# Mutating a nanobody against a cold shock domain-containing protein

The target is a cold shock domain-containing protein from a Microbacteriaceae bacterium.

Target sequence: MPTGHVKFFDNVKGFGFVQSDEGTEAFLHVSNLPDGTTDIKPGTRIEYSIVDSKRGAQVMTMRIIEVPESLEKKQRANARMKNEDLVILVEGLISALDKIRPGIEHGRLPEGASAEKLARLLRTLADQLHS

Starting nanobody, numbered sequentially along the chain: QVQLVQSGGGLVQAGGSLRLSCAASVRISSLLGMGWYRQAPGKQRELVADIYYNGATAYADSGKGRFTISRDNAKNTVYLQMNRLKPEDTAVYYCHAASEEQLTGAAWGQGTQVTVSS

All structures and outcomes here are model predictions, and none has been checked by experiment.

## Y52S/E100I

In the nanobody's CDR2, Tyr52 lies against target Lys117, Arg120 and Leu121 and hydrogen bonds to Arg120. In CDR3, Glu100 touches target Ala96, hydrogen bonds to Ser95 and forms a salt bridge with Lys99.

The calculation strongly disfavors this mutant and finds no reliable pose. Serine gives up a ring and isoleucine gives up polar bonds, so either could be responsible.

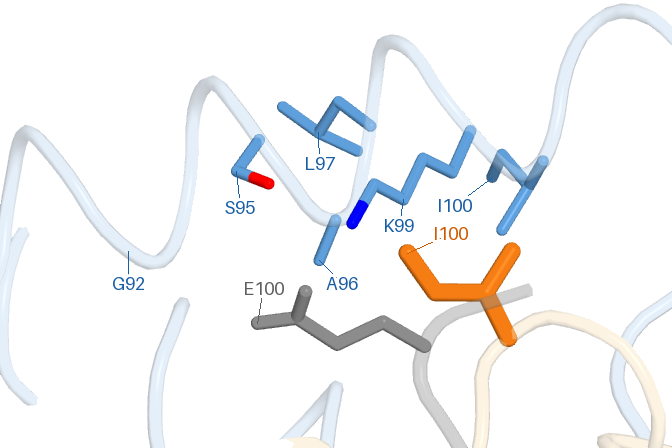
E100I overlaid on the starting pose near target Ser95, Ala96 and Lys99, with the old side chain gray, the new one orange and target residues blue. Here and below, any dashes link polar atoms that lie close in one sampled model; only those that persist from model to model count as bonds in the text.

## Y53H/H96L

CDR2's Tyr53 contacts target Ile88, Gly92 and Leu121 and hydrogen bonds to the Leu89 backbone. CDR3's His96 touches target Ala113 and hydrogen bonds to Ser114 and Lys117.

Predicted binding is much weaker, with no convincing placement. Histidine may fall short of tyrosine's reach, and leucine's side chain cannot hydrogen bond, but their effects are not separated.

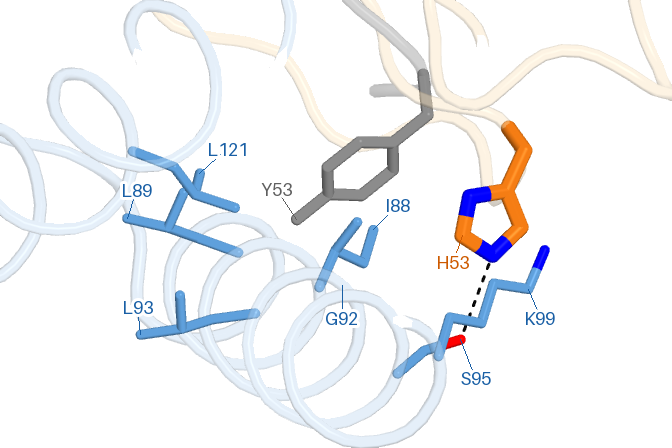
Y53H beside target Ile88, Leu89, Gly92 and Leu121.

## Y52S

This mutation alone removes the CDR2 ring that meets target Lys117, Arg120 and Leu121.

By the model, the mutant is far less likely to bind, and its pose is uncertain. Keeping a hydroxyl is not enough. The ring probably both covers the nonpolar parts of those long side chains and carries the hydroxyl out to Arg120.

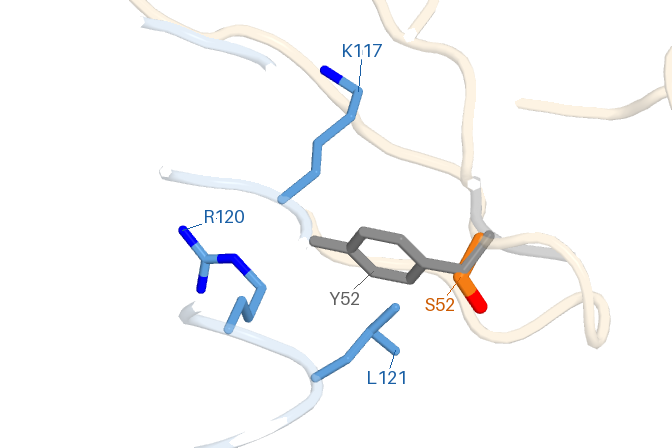
Y52S overlaid on the starting pose, with target Lys117, Arg120 and Leu121.

## L32W/L103K

Leu32 in CDR1 rests on target Leu118 and Leu121, while Leu103 in CDR3 meets target Ile100, Pro110 and Leu118.

The pair is far inferior by the score and yields no dependable complex. Tryptophan may crowd this hydrophobic surface, or lysine may bury a charge in it.

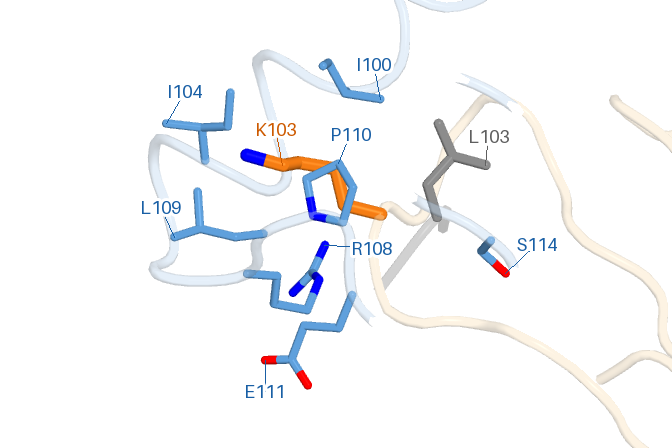
L103K overlaid on the starting pose, near target Ile100, Leu109 and Pro110.

## G33A

CDR1's Gly33 only grazes target Lys117, and alanine adds a single methyl group.

Predicted binding is sharply reduced, and the model cannot settle on a pose. So faint a contact does not explain this. There may be no room for a side chain, or the loop may need a backbone shape that suits glycine.

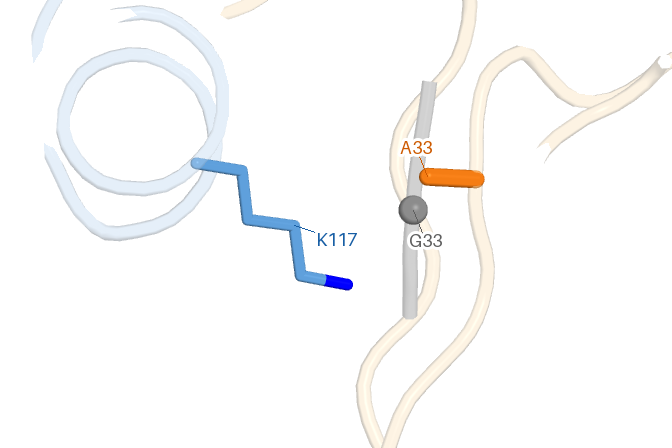
G33A next to target Lys117.

## G33S/A98G

Serine replaces the same glycine near target Lys117, and CDR3's Ala98 loses the methyl that touches target Ser114.

This mutant is heavily disfavored by the calculation, without a trustworthy pose. That fits a need for glycine at position 33, although the change at 98 may contribute.

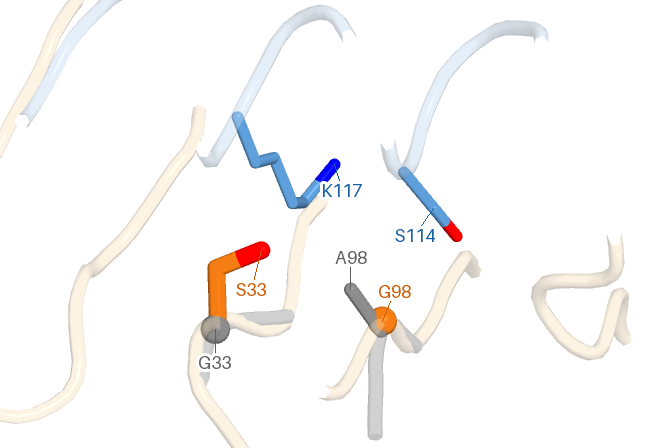
G33S/A98G overlaid on the starting pose, with target Ser114 and Lys117.

## Y53H/G105L

Histidine replaces the tyrosine that meets target Ile88, Leu89, Gly92 and Leu121. Leucine replaces CDR3's Gly105, which brushes target Ser114.

The model rates binding much less likely and offers no firm placement. Both mutants containing Y53H fare badly, which casts suspicion on it, but each carries a second mutation.

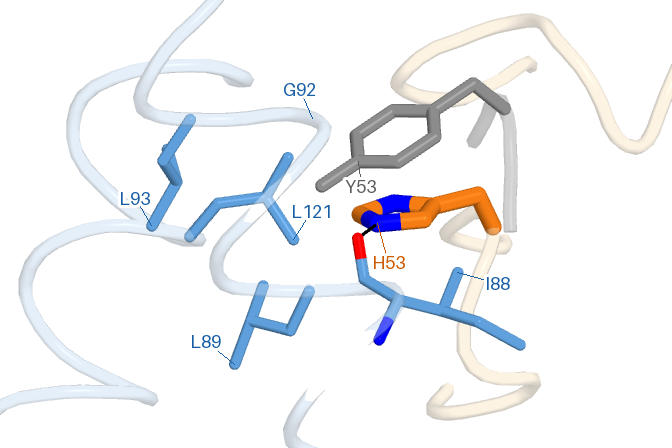
Y53H among target Ile88, Leu89, Gly92, Leu93 and Leu121.

## A58Y

Ala58 in CDR2 sets its small side chain against target Arg120.

Predicted binding is improved, and this mutant becomes the current lead. Tyr58 contacts the same arginine, probably over a broader area. Aromatic rings suit arginine because they can lie along its chain or against its flat, charged tip.

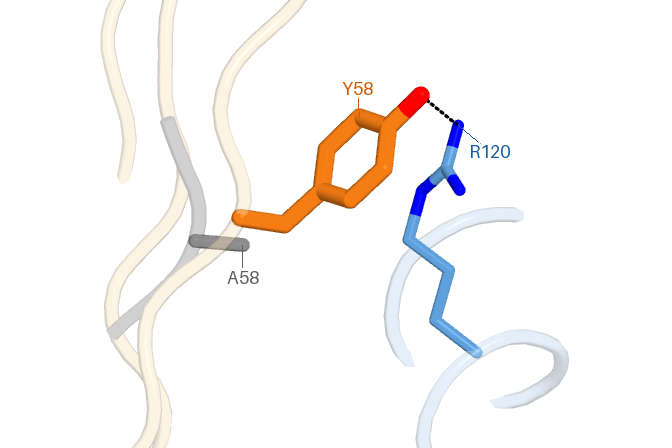
A58Y beside target Arg120.

## G33A/A98V

Two small nanobody residues grow: Gly33, at the edge of target Lys117, and Ala98, against target Ser114.

The result is far inferior to the current lead by the score, with no reliable pose. G33A was damaging alone, so little can be learned about valine at 98.

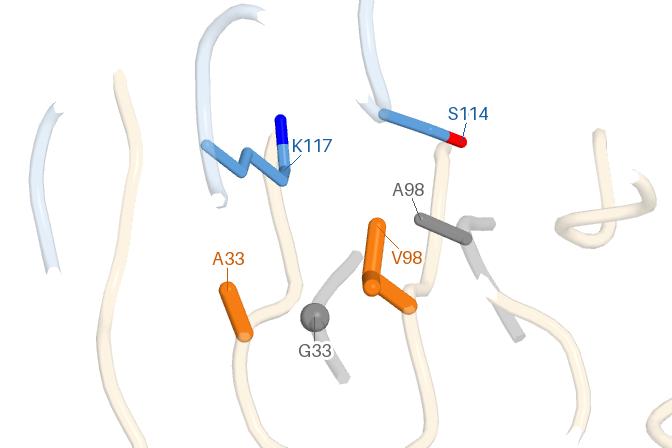
G33A/A98V with target Ser114 and Lys117.

## Y58D

The nanobody's new Tyr58, lying against target Arg120, is exchanged for a negatively charged residue.

The calculation strongly disfavors the change and leaves the complex unresolved. Opposite charges do not guarantee a gain: aspartate offers little packing surface and may be costly to strip of water.

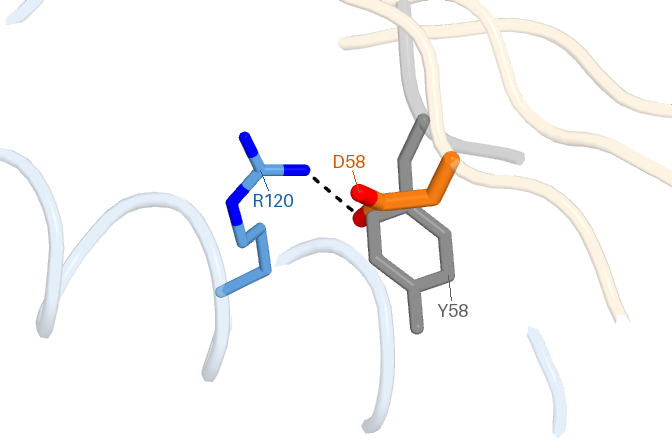
Y58D next to target Arg120.

## E100Y/A106G

In the current lead's CDR3, Glu100 hydrogen bonds to target Ser95 and touches Ala96 and Lys99. Ala106 has only a glancing contact with target Ser114.

Predicted binding is stronger, so both mutations join the current lead. Tyr100 rests on target Ser95 and Ala96, and Gly106 still just reaches Ser114. The hydrogen bonds from position 100 and from nanobody His96 to Ser114 are lost. Ring packing or a more pliable loop could outweigh those losses, but neither mutation is tested alone.

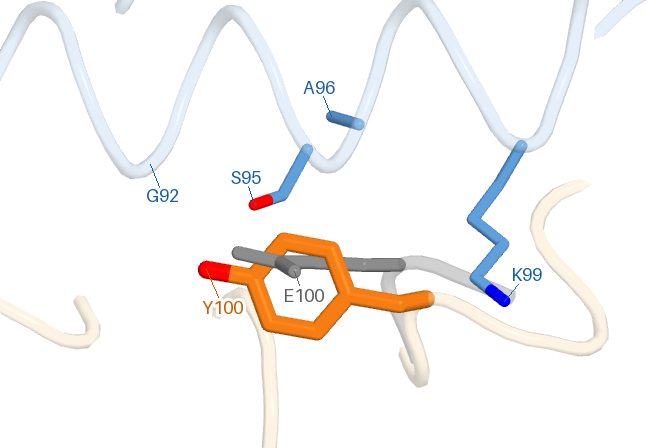
E100Y near target Gly92, Ser95, Ala96 and Lys99.

## Y52G/A98L

Nanobody Tyr52 touches target Lys117 and Leu121 and hydrogen bonds to Arg120, while Ala98 meets target Ser114.

This mutant is much less likely to bind, by the model, which cannot place it with confidence. Losing the ring is probably enough, given Y52S, so leucine's effect remains unknown.

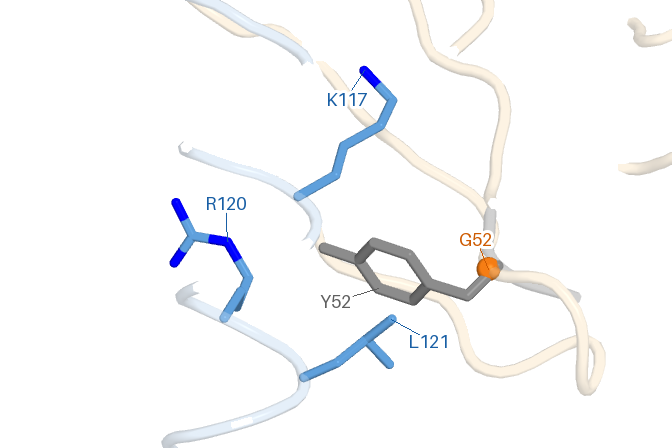
Y52G overlaid on the current lead's pose, with target Lys117, Arg120 and Leu121.

## L103I/G105H

In CDR3, Leu103 contacts target Ile100 and Pro110 and shares a backbone hydrogen bond with Glu111. Gly105 skims target Ser114.

The calculation favors the pair, making it the current lead. Ile103 sits against Leu109 and Pro110 in the target's loop. His105 touches target Glu111, and its backbone hydrogen bonds to Ser114.

Elsewhere, nanobody His96 regains its bond to Ser114, and Leu32 reaches target Lys117. Nanobody Tyr53 trades its contact and backbone bond with target Ile88 for a bond to the Leu93 backbone, while Tyr100 leaves Ser95. The gain may come from this wider resettling and cannot be assigned to either mutation.

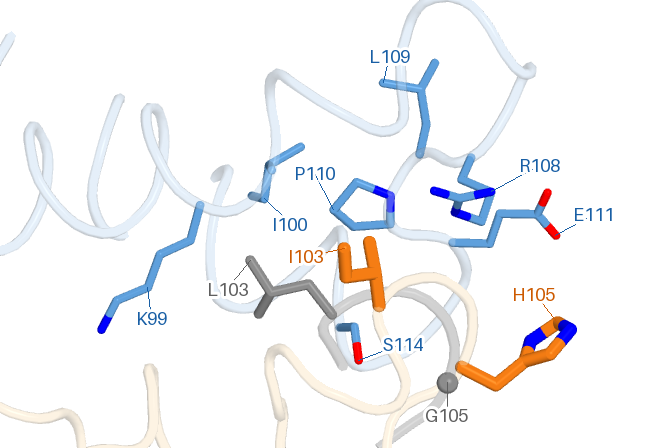
L103I/G105H near target Leu109, Pro110, Glu111 and Ser114.

## T104R

CDR3's Thr104 touches target Glu111, and their backbones are hydrogen bonded.

By the score, the mutant is far inferior. Arg104 keeps the backbone bond, adds a salt bridge to Glu111 and contacts target Arg108 and Leu109. However, its positive charge lies close to that of Arg108, and repulsion may outweigh the new attraction. Nanobody Tyr53 also shifts from target Leu89 and Leu93 toward Ile88.

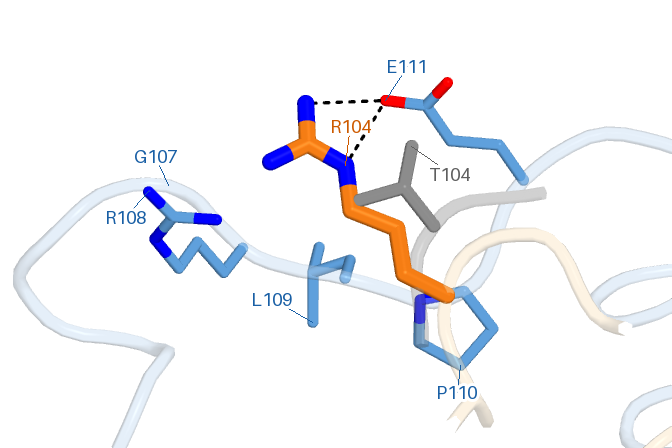
T104R beside target Arg108, Leu109 and Glu111.

## D50Y

Asp50 in CDR2 lies against target Lys117 and forms a salt bridge with it.

Predicted binding is greatly reduced, and no credible pose emerges. Several nanobody residues surround this lysine, so tyrosine probably leaves an enclosed charge without its partner and may crowd the site too.

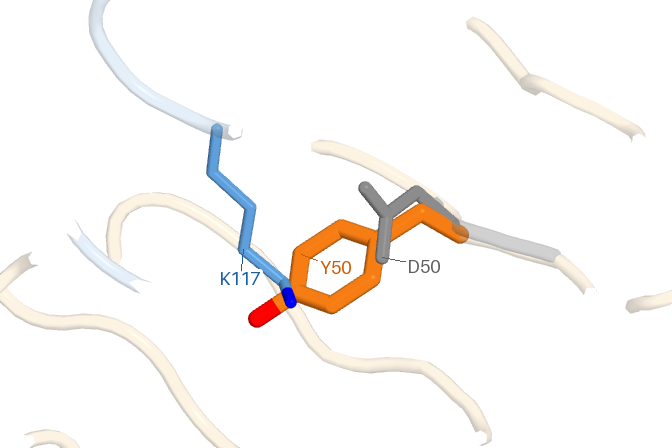
D50Y overlaid on the current lead's pose, with target Lys117.

## Y52D/G106Q

Nanobody Tyr52 meets target Lys117, Arg120 and Leu121, and the Gly106 backbone now hydrogen bonds to target Ser114.

The calculation weighs heavily against this mutant, whose placement is uncertain. Like serine and glycine, aspartate lacks the ring at 52, and nearby positive charges apparently do not rescue the design. Glutamine may also disturb CDR3.

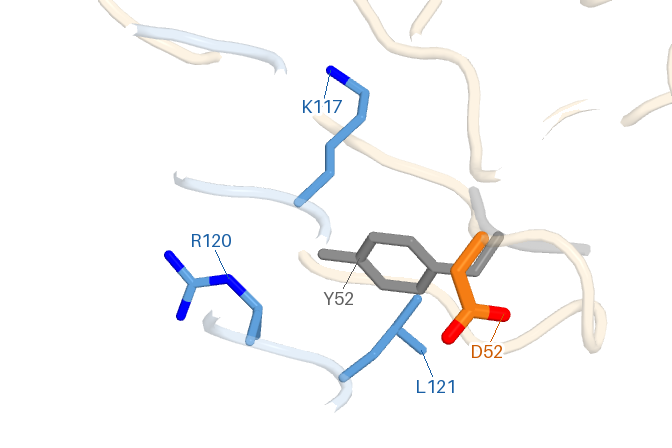
Y52D overlaid on the current lead's pose, near target Lys117, Arg120 and Leu121.

## Y58D/T104H

Nanobody Tyr58 rests on target Arg120, while Thr104 contacts target Glu111 and bonds to its backbone.

Predicted binding is far weaker. Asp58 does form a salt bridge with Arg120 here. His104 keeps the backbone bond, hydrogen bonds to target Arg108 and touches Leu109 and Pro110. Among other shifts, nanobody Ile103 loses Pro110, Leu32 loses Lys117 and Tyr53 loses its Leu93 bond. Y58D was harmful alone, so histidine's share is unclear.

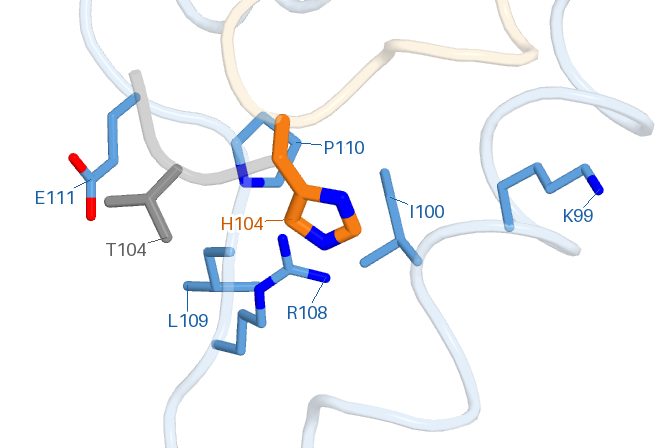
T104H near target Arg108, Leu109, Pro110 and Glu111.

## Y58S/I103L

Serine replaces the nanobody tyrosine against target Arg120, and Ile103, which touches target Leu109 and Pro110, reverts to leucine.

The model finds this mutant less likely to bind, and the current lead stands. Ser58 scarcely reaches Arg120. Leu103 contacts target Ala96, Ile100 and Pro110, and its backbone bonds to Ser114. Nanobody Tyr53 again shifts from target Leu93 toward Ile88, and Thr104 loses its packing against Glu111. Reduced cover of Arg120 is a plausible cause, though the reversion may matter too.

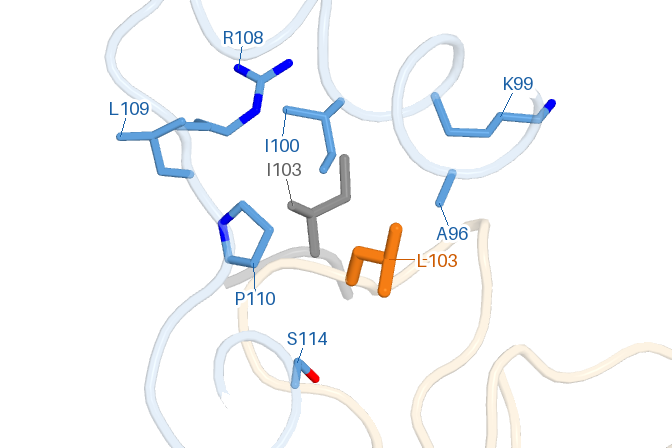
I103L among target Ala96, Ile100, Pro110 and Ser114.

## The best design

The best design carries A58Y/E100Y/L103I/G105H/A106G. Its predicted binding is much stronger than that of the starting nanobody, and its interface is modelled with confidence.

Final sequence: QVQLVQSGGGLVQAGGSLRLSCAASVRISSLLGMGWYRQAPGKQRELVADIYYNGATYYADSGKGRFTISRDNAKNTVYLQMNRLKPEDTAVYYCHAASYEQITHGAWGQGTQVTVSS

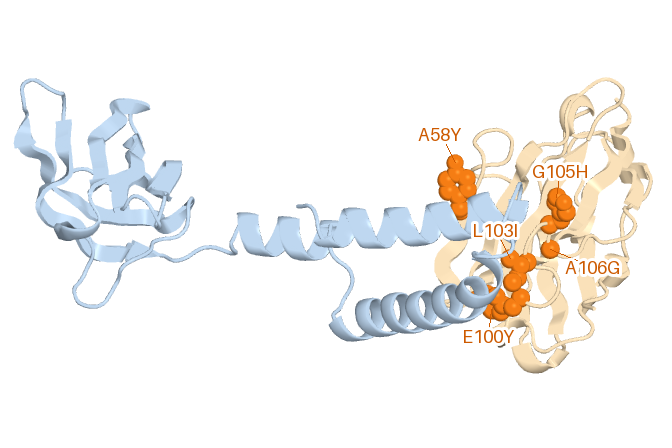
The whole final complex, with the target pale blue, the nanobody pale orange and side chains that differ from the start as orange spheres.

## What this target wants from a binder

On the target helix spanning Ala113 to Leu121, the predictions favor an acidic partner for Lys117, supplied by nanobody Asp50, and aromatic rings near Arg120, supplied by Tyr52 and Tyr58. Glycine is preferred at nanobody position 33. The best design also keeps hydrophobic Leu32 against target Leu118 and Leu121, with His96 hydrogen bonding to Ser114 and Lys117 and a small Ala98 beside Ser114. Framework residues Tyr37 and Trp108 cover target Ala113, and Tyr37 bonds to Glu116.

On the other helix, the favored design places nanobody Tyr53 at target Leu89, Gly92 and Leu93, and Tyr100 at Ala96 and Lys99. Along the connecting loop, it uses hydrophobic Ile103 against target Leu109 and Pro110, followed by Thr104, His105 and Gly106, whose backbones bond to target Glu111 or Ser114. Support for most of these choices comes from paired mutations or contacts alone, so it is less certain.

The predictions argue against adding a side chain at nanobody position 33, removing the acid at 50, shrinking the rings at 52 and 58, or placing a positive charge at 104 near target Arg108. A new salt bridge alone is not enough to improve predicted binding.